Nanobody edits against a Ramlibacter copper-binding protein

The target is a copper-binding protein from Ramlibacter, and the binder is a nanobody of 125 residues. Both are numbered sequentially along the chains shown.

Target sequence: MAAAFQVQVDAHALTLPVESQGAIQVAQATPPFVNAEVTEVDESAGLVTLQHEDIPNLNMPAMVMPFEVADKKMLQGLKAGDRIRAQFDTVDGKMLLIRLERAR
Starting nanobody: QVQLQESGGGLVQPGGSLRLSCAASGFTFRIRAMGWFRQAPGKEREFVAASLPSKGITNYADSVKGRFTISTDNAKNTVYLQMNSLNSGDTAVYYCAALVVLRLPGLPPKGYWYWGQGTQVTVSS

Modelled complex:
């Protein structure tokens, strides 16, 4: 989880020293993959219900919760009992499941 | 569309209780989950509690387990949060949230998140 604002010096040899004073690192962390088990799929509504581990970037603990997916096609072939790895993000105020992969 | 309206916030002494309500209204929707998030000044929004009525599932953040109870009145599309044994760490704006499926004429059903405007809870000695 990249929650902390941190003043950091950018170490680039060819970078102009425009804003070295109190430099602010732009921390664009890729959302972490979170393990989950599918408990229900509503493909037509674009929803999946997951028993998921902690989702650090949403500040959500492990629980069972439905989520809107970014693209309904992500749900094709997915069924209750499947184990997945999922990434979540907030897009326009929506908590979305933006990527999922089957787990072994 | 769907609108969420919170009520029941206010000022309370430590150890006191409050009951928050959130009613969902609008046209042609089904609720898949309703719950509460909160945000204290200078902090990120955090999960508090949620109910999945059709599954009979309730979820709580560890910090509120045993003190808060979520419940629903499905006929009124309303979720409640009974908050007991309040302490200063519970001071925040409490937001209702709901994941609903809209069934608009001529359109396939679609799931959406909705948020209320928030209600302030202040625990102060």
């Amino acid at each position: 989880m990249a929650a902390a604002f941190q003043v950091q010096v950018d170490a680039h040899a060819l970078t102009l020293p425009v804003e070295s004073q109190g430099a602010i690192q732009v921390a664009q962390a890729t959302p972490p993959f979170v393990n989950a088990e599918v408990t229900e799929v509503d493909e037509s509504a674009g929803l999946v219900t997951l028993q998921h581990e902690d989702i650090p970037n949403l500040n959500m603990p492990a629980m069972v919760m439905p989520f809107e997916v970014a693209d309904k096609k992500m749900l094709q072939g997915l069924k209750a009992g499947d184990r997945i790895r999922a990434q979540f993000d907030t897009v326009d105020g929506k908590m979305l499941l933006i990527r999922l992969e089957r787990a072994r | 569309q769907v609108q969420l309206q919170e009520s029941g916030g206010g000022l309370v002494q430590p150890g006191g209780s409050l009951r928050l309500s959130c009613a969902a209204s609008g046209f042609t929707f089904r609720i898949r989950a309703m719950g509460w998030f909160r945000q204290a000044p200078g902090k990120e929004r955090e999960f508090v509690a949620a109910s999945l009525p059709s599954k009979g599932i309730t979820n709580y953040a560890d910090s509120v387990k045993g003190r808060f109870t979520i419940s629903t009145d499905n006929a009124k599309n309303t979720v409640y949060l009974q908050m007991n044994s309040l302490n200063s760490g519970d001071t925040a704006v409490y937001y209702c949230a709901a994941l609903v499926v809209l069934r608009l004429p001529g359109l396939p059903p679609k799931g959406y998140w909705y948020w209320g405007q928030g209600t302030q809870v202040t625990v102060s000695s």

Better and worse here mean better and worse by predicted interface, and the structures were modelled too; nothing was measured.

In the model, the starting nanobody sat on a greasy patch of the target, rich in methionine and proline, with acidic residues around it. In CDR1, A33 packed on target P66, while R32 formed a salt bridge with target D42 and packed on L47. In CDR2, A50, L52 and I57 covered target V64, M65 and P66, K55 paired with target E40, and the side chain of binder N59 hydrogen-bonded to the backbone of V64. In CDR3, L99 packed on target L47, P66 and F67, K110 formed a salt bridge with E68, and G111 shared a backbone-to-backbone hydrogen bond with target A45. The framework took part as well: F37, F47 and W115 packed on target methionines, and E44 and R45 hydrogen-bonded to target N59.

1. The first mutant carried P109G, in CDR3. What P109G did, basically, was leave predicted binding about as it was. P109 had only grazed target S44, A45 and K72, and G109 still grazed S44 and A45. With so little contact to begin with, there was probably little for the edit to lose. The starting design remained the best design so far.

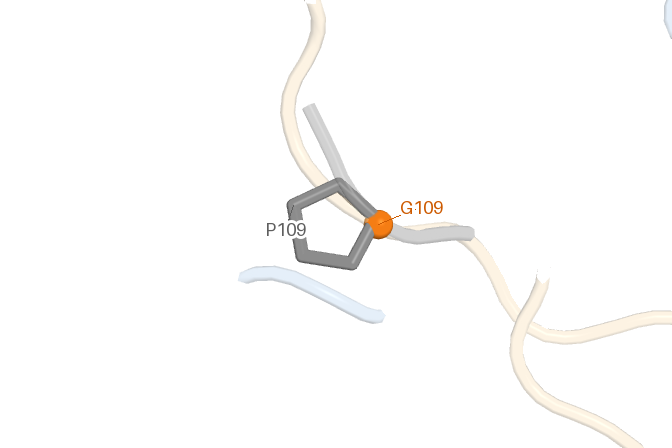
P109G, with the old side chain in gray and the new one in orange (target residues, blue in these close-ups, are too far away to be drawn), and the old binder laid onto the new pose. Here and below, any dashes link polar atoms that lie close in one sampled model; some don't hold up in repeat predictions, and the text doesn't count them.

2. The next mutant carried P109D, at the same CDR3 position. For P109D, predicted binding to the target was higher. The contacts don't explain it: D109 had the same slight touches on target S44, A45 and K72 that the proline had. P109D was carried forward into the best design so far.

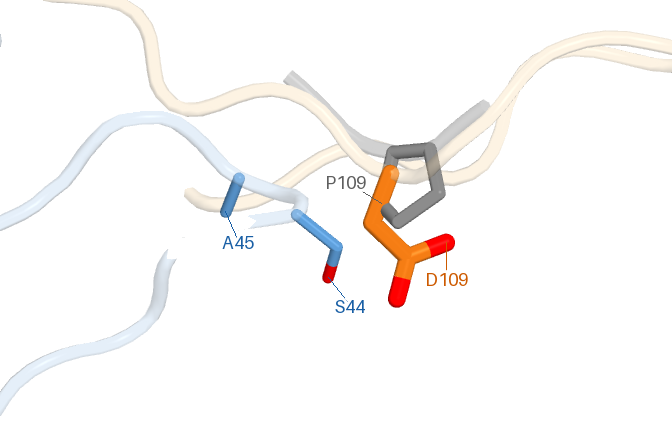
P109D beside target residues S44 and A45.

3. This mutant carried G111N, in CDR3. The G111N mutant was compared with the best design so far, and its predicted binding was judged far worse. G111 had met target A45 backbone to backbone. N111 reached the backbone of A45 with its side chain instead, and packed on A45 and L47. Nearby, K110 lost its salt bridge with target E68. The added side chain probably disturbed a closely fitted stretch, so the new contacts did not make up for the old ones. G111 stayed.

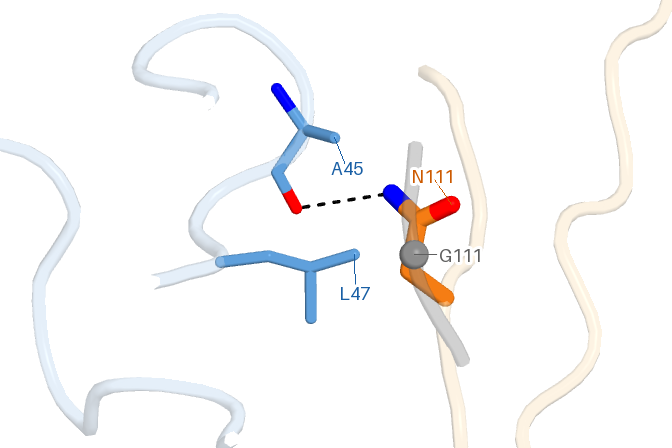
G111N beside target residues A45 and L47.

4. Two edits came together here, L52D in CDR2 and G111D in CDR3. With L52D and G111D, predicted binding weakened greatly. L52 had packed on target V64, M65 and P66, and G111 had held its backbone hydrogen bond with A45. The model of the mutant was too uncertain to show what replaced them. A charged aspartate is a poor match for the greasy surface under L52, which may be part of the reason, but the two edits can't be separated. Neither was kept.

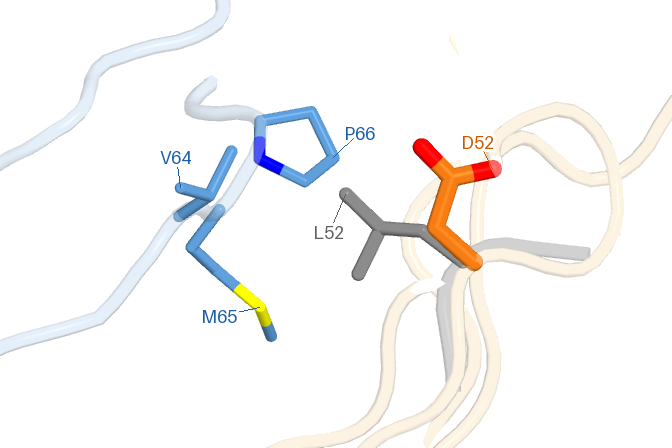
L52D laid onto the earlier design's pose, beside target residues V64, M65 and P66.

5. This mutant paired R32Y in CDR1 with G111L in CDR3. It would seem that R32Y and G111L together left the modelled affinity for the target far lower. R32 had formed a salt bridge with target D42 and packed on L47, while G111 had bonded to the backbone of A45. No new contacts could be read with confidence. Tyrosine has no positive charge to offer D42, a likely loss, though the share of each edit is unknown. Both were dropped.

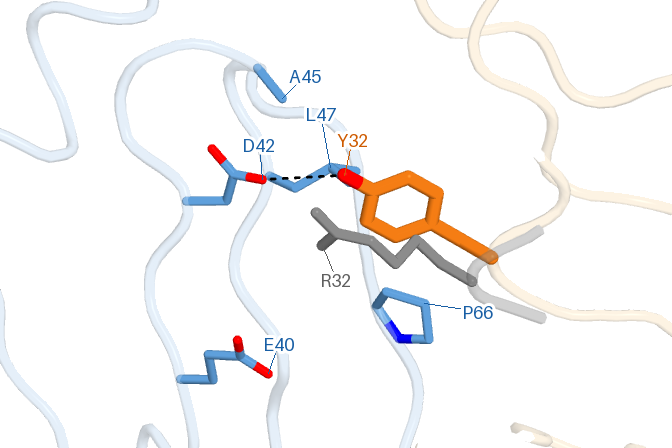
R32Y beside target residues E40, D42, A45, L47 and P66.

6. Here L99R and Y112F, both in CDR3, were tried together. What L99R and Y112F did, basically, was reduce predicted binding by a wide margin. L99 had packed on target L47 and P66, and Y112 had only brushed E68. The mutant's own contacts were not modelled reliably. An arginine probably sits badly against the nonpolar surface that L99 had covered, but Y112F changed at the same time and may have contributed. The best design so far was unchanged.

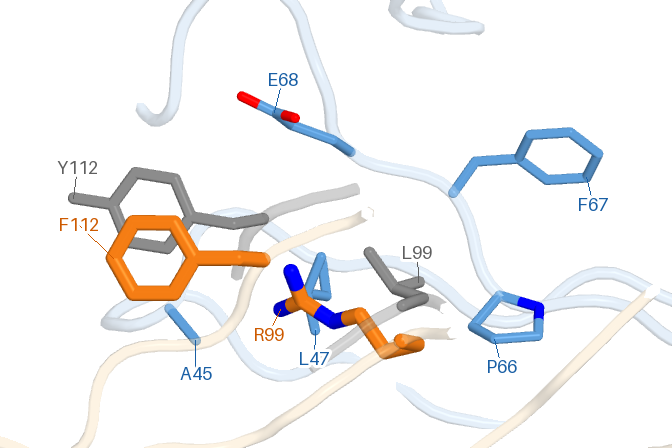
L99R and Y112F laid onto the earlier design's pose, beside target residues A45, L47, P66, F67 and E68.

7. This mutant combined N59M in CDR2 with G111A in CDR3. For N59M with G111A, predicted binding to the target was far lower. Binder N59 had packed on target M63 and hydrogen-bonded through its side chain to the backbone of V64; G111 had its usual bond with A45. The new pose was too doubtful to interpret. Methionine can't replace the polar side chain of asparagine in that hydrogen bond, which may have hurt, but the pair gives no separate verdict on either edit. Neither went forward.

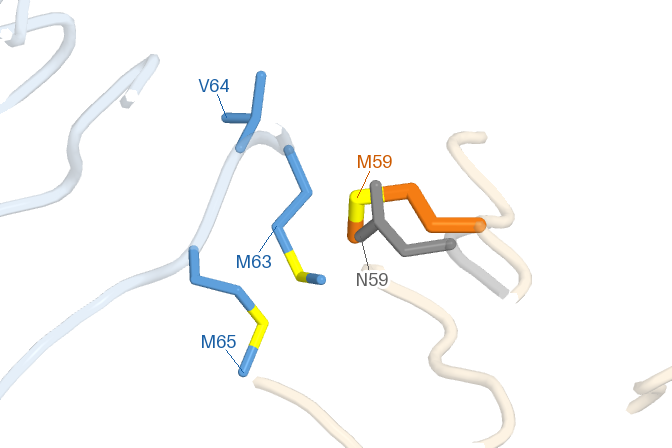
N59M beside target residues M63, V64 and M65.

8. The edit here was K110G, in CDR3. The K110G mutant was set against the best design so far, and its predicted binding was judged worse. K110 had formed a salt bridge with target E68, whereas G110 only grazed A45. Framework residue E44 also lost its hydrogen bond to target N59. The likeliest cost is the lost positive charge opposite an acidic residue. K110 was kept.

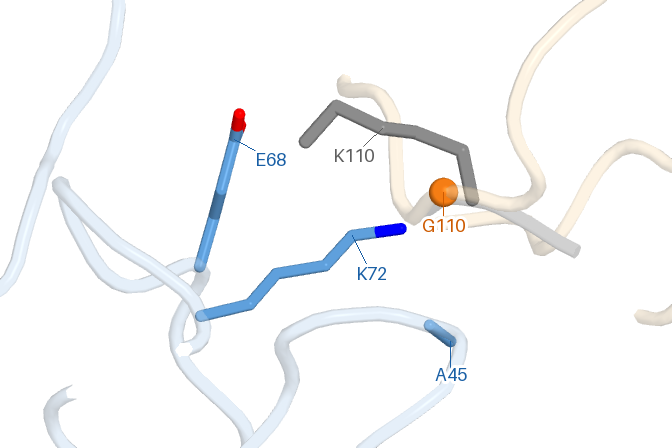
K110G beside target residues A45, E68 and K72.

9. The edit here was Y112T, in CDR3. With Y112T, predicted binding improved. Y112 had done little more than brush target E68, while T112 hydrogen-bonded to both E68 and K94. W113 gave up its packing on target M65 in exchange. A small polar side chain seems to suit this charged spot better than a large aromatic one. Y112T joined P109D in the best design so far.

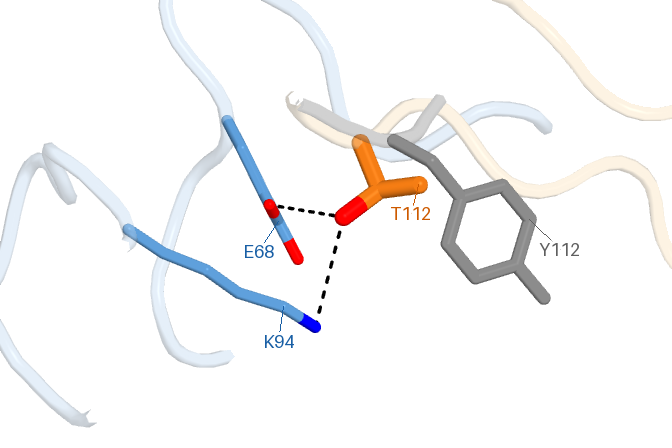
Y112T beside target residues E68 and K94.

10. This mutant carried R32Q in CDR1 and G111E in CDR3. It would seem that R32Q and G111E together left the predicted affinity for the target far lower. In the best design so far, R32 had salt bridges with both E40 and D42 of the target and packed on L47, and G111 kept its backbone bond with A45. What the new residues touched could not be modelled with confidence. Neutral glutamine can't form those salt bridges, a plausible part of the loss, though G111E may have cost as much or more. Both edits were set aside.

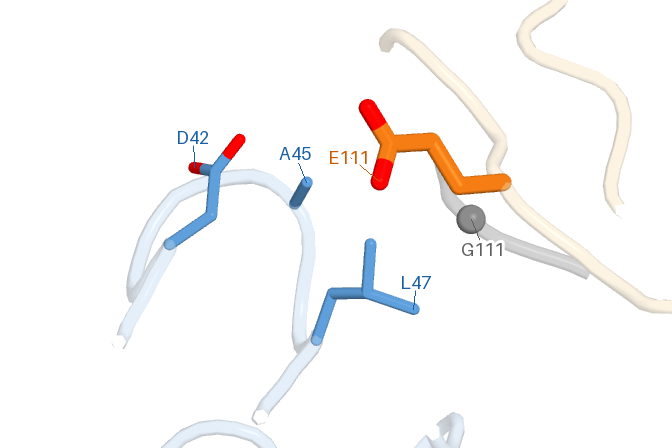
G111E beside target residues D42, A45 and L47.

11. R32I, in CDR1, was tried alone. What R32I did, basically, was reduce predicted binding. The salt bridges to target E40 and D42 disappeared, as did the packing on L47, and I32 packed on P66 instead. The neighboring R30 picked up a salt bridge with D42, but F47 lost a backbone hydrogen bond with target N59. Giving up a positive charge beside two acids probably outweighed the new nonpolar contact. R32 stayed.

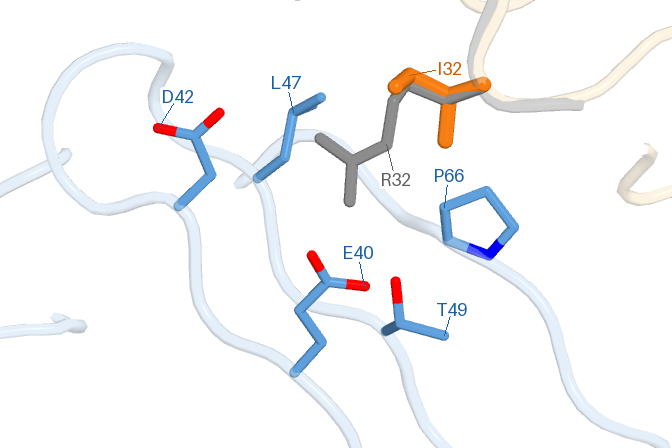
R32I beside target residues E40, D42, L47, T49 and P66.

12. Two edits were made here, L52F in CDR2 and P108L in CDR3. For L52F with P108L, predicted binding to the target was lower. F52 kept the packing of L52 on target V64, M65 and P66 and added T49. P108 had only grazed K72, and L108 had no lasting contact. W113 gained packing on M65, but binder N59 lost its hydrogen bond to the backbone of V64. The bulkier phenylalanine may have upset its surroundings, although P108L can't be ruled out as the cause. Neither edit was kept.

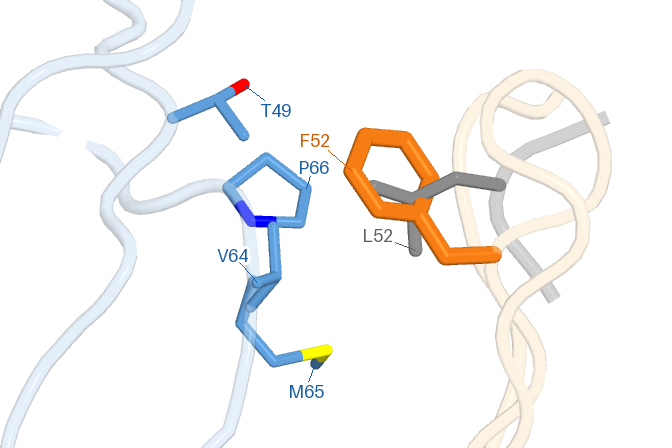
L52F beside target residues T49, V64, M65 and P66.

13. This mutant joined K55R in CDR2 with L99A in CDR3. The K55R and L99A mutant was weighed against the best design so far, and its predicted binding was judged better. R55 kept the salt bridge to target E40 and added a hydrogen bond to T39. A99 packed only on P66, having lost L47. W113 gained packing on M65 and P66 and a side-chain hydrogen bond to the backbone of P66, while F37 lost its packing on M95 and W115 its bond to the backbone of G93. The smaller alanine may have given W113 room, but the two edits were never tested apart. Both were carried forward, alongside P109D and Y112T.

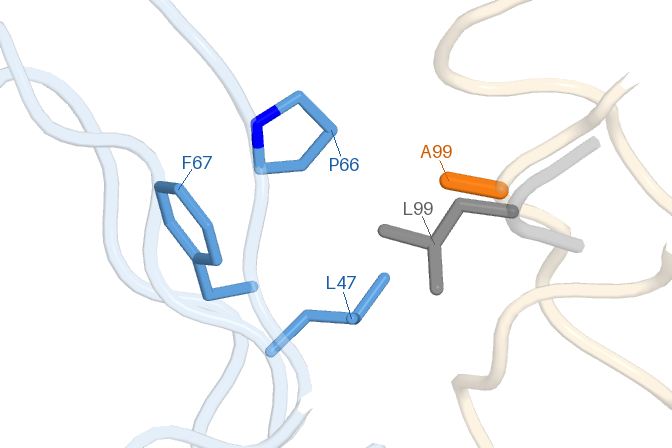
L99A beside target residues L47, P66 and F67.

14. G111L, in CDR3, was now tried alone. With G111L, predicted binding weakened. L111 kept the backbone hydrogen bond with target A45 and packed on L47, P66, F67 and E68 besides. Elsewhere, F37 lost M60, A50 lost M65 and A99 lost P66. The bulk of leucine probably pushed neighboring contacts out of place, costing more than its own packing returned. G111 was retained.

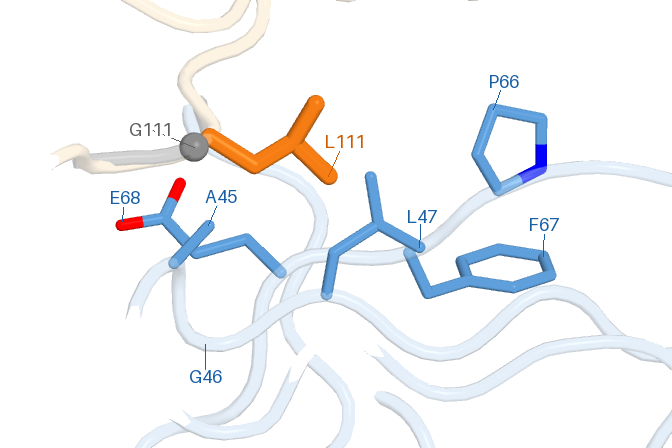
G111L beside target residues A45, G46, L47, P66, F67 and E68.

15. The edit here was D109P, which restored the original CDR3 residue within the newer design. It would seem that D109P left the predicted affinity for the target about where it was. D109 had packed on target A45 and hydrogen-bonded to K72 through its backbone. P109 did both and also packed on S44. Since the bond to K72 didn't depend on the aspartate side chain, losing that side chain may have mattered little. The best design so far kept D109.

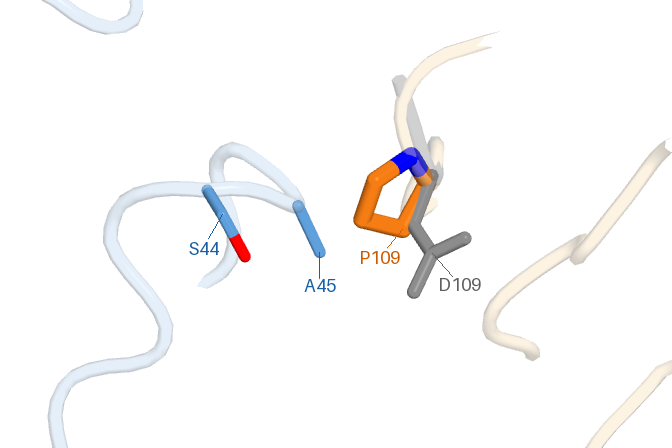
D109P beside target residues S44 and A45.

16. D109Y and G111A, both in CDR3, were tried together. What D109Y and G111A did, basically, was reduce predicted binding. Y109 kept the packing on target A45 and the backbone bond to K72, and added S44. A111 kept its backbone bond with A45 and packed on A45 and L47. The one listed loss was the packing of A99 on P66. These contacts explain the drop only weakly, and they don't show which edit caused it. Neither was adopted.

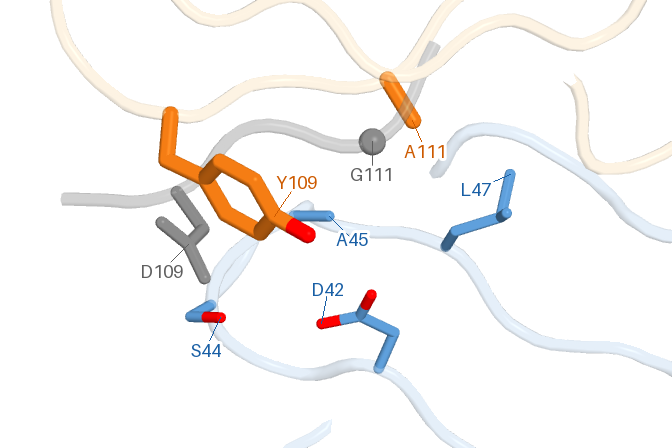
D109Y and G111A beside target residues D42, S44, A45 and L47.

17. This mutant carried K110A and G111P, neighbors in CDR3. For K110A with G111P, predicted binding to the target was far lower. K110 had a salt bridge with target E68, despite lying near the like-charged K94; A110 had no steady contact. P111 packed on A45, G46, L47 and E68 but lost the backbone bond with A45. F37 exchanged M60 for M95, F47 lost M65, and A99 lost P66. Losing both the salt bridge and the backbone bond is a reasonable explanation, with the blame undivided. K110 and G111 both stayed.

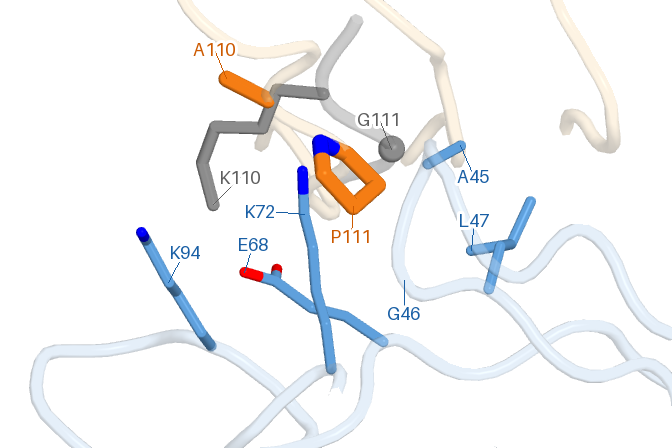
K110A and G111P beside target residues A45, G46, L47, E68, K72 and K94.

18. R32L, in CDR1, was tried alone. The R32L mutant was compared with the best design so far, and its predicted binding was judged about equivalent. R32 had by now kept only its salt bridge with target E40, and L32 replaced that with packing on P66. R55 also paired with E40, which may be why losing one positive charge cost so little here. R32 was kept.

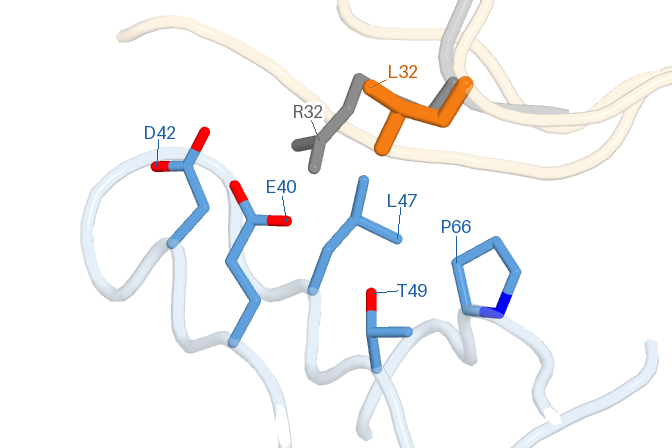
R32L beside target residues E40, D42, L47, T49 and P66.

The overall best design was therefore the starting nanobody with K55R, L99A, P109D and Y112T, and its predicted binding was far better than the start's.

Final nanobody: QVQLQESGGGLVQPGGSLRLSCAASGFTFRIRAMGWFRQAPGKEREFVAASLPSRGITNYADSVKGRFTISTDNAKNTVYLQMNSLNSGDTAVYYCAAAVVLRLPGLPDKGTWYWGQGTQVTVSS

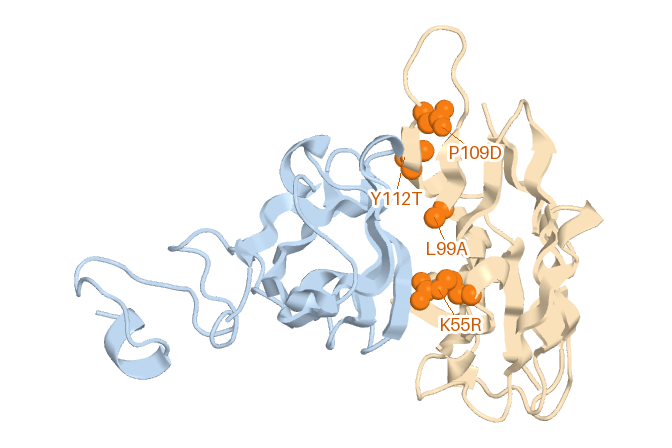
The whole final complex, with the target in pale blue, the binder in pale orange, and the side chains of K55R, L99A, P109D and Y112T as orange spheres.

What this target wants from a binder, as far as the predictions favor anything, is a nonpolar center with well-placed charges around it. The center is target M63, V64, M65 and P66, covered by A33, F47, A50, L52, I57 and W113. Leucine remained the choice at 52, though both replacements there were tested alongside other edits. Position 99 accepted a small alanine in a pair that improved, while arginine there belonged to a pair that did far worse. Binder N59 offers a polar side chain to the backbone of V64 and is worth keeping, though its only replacement was also tested in a pair.

Around the center, the acids favor positive partners: K110 for target E68, and arginine or lysine at 55 for E40. Removing K110 alone was costly. Position 32 is less settled, since isoleucine did worse in an earlier design but leucine matched arginine in the latest one. At 112, threonine, small and polar, was preferred to tyrosine beside E68 and K94.

G111 is the position to leave alone. Asparagine and leucine each did worse there on their own, and every pair that replaced this glycine did worse too, even when the backbone bond to A45 survived. Position 109 is more forgiving: aspartate helped once, but proline later did about as well. The main things to avoid are filling the space at G111, removing the charge at K110, and, more tentatively, placing charged side chains against the greasy center.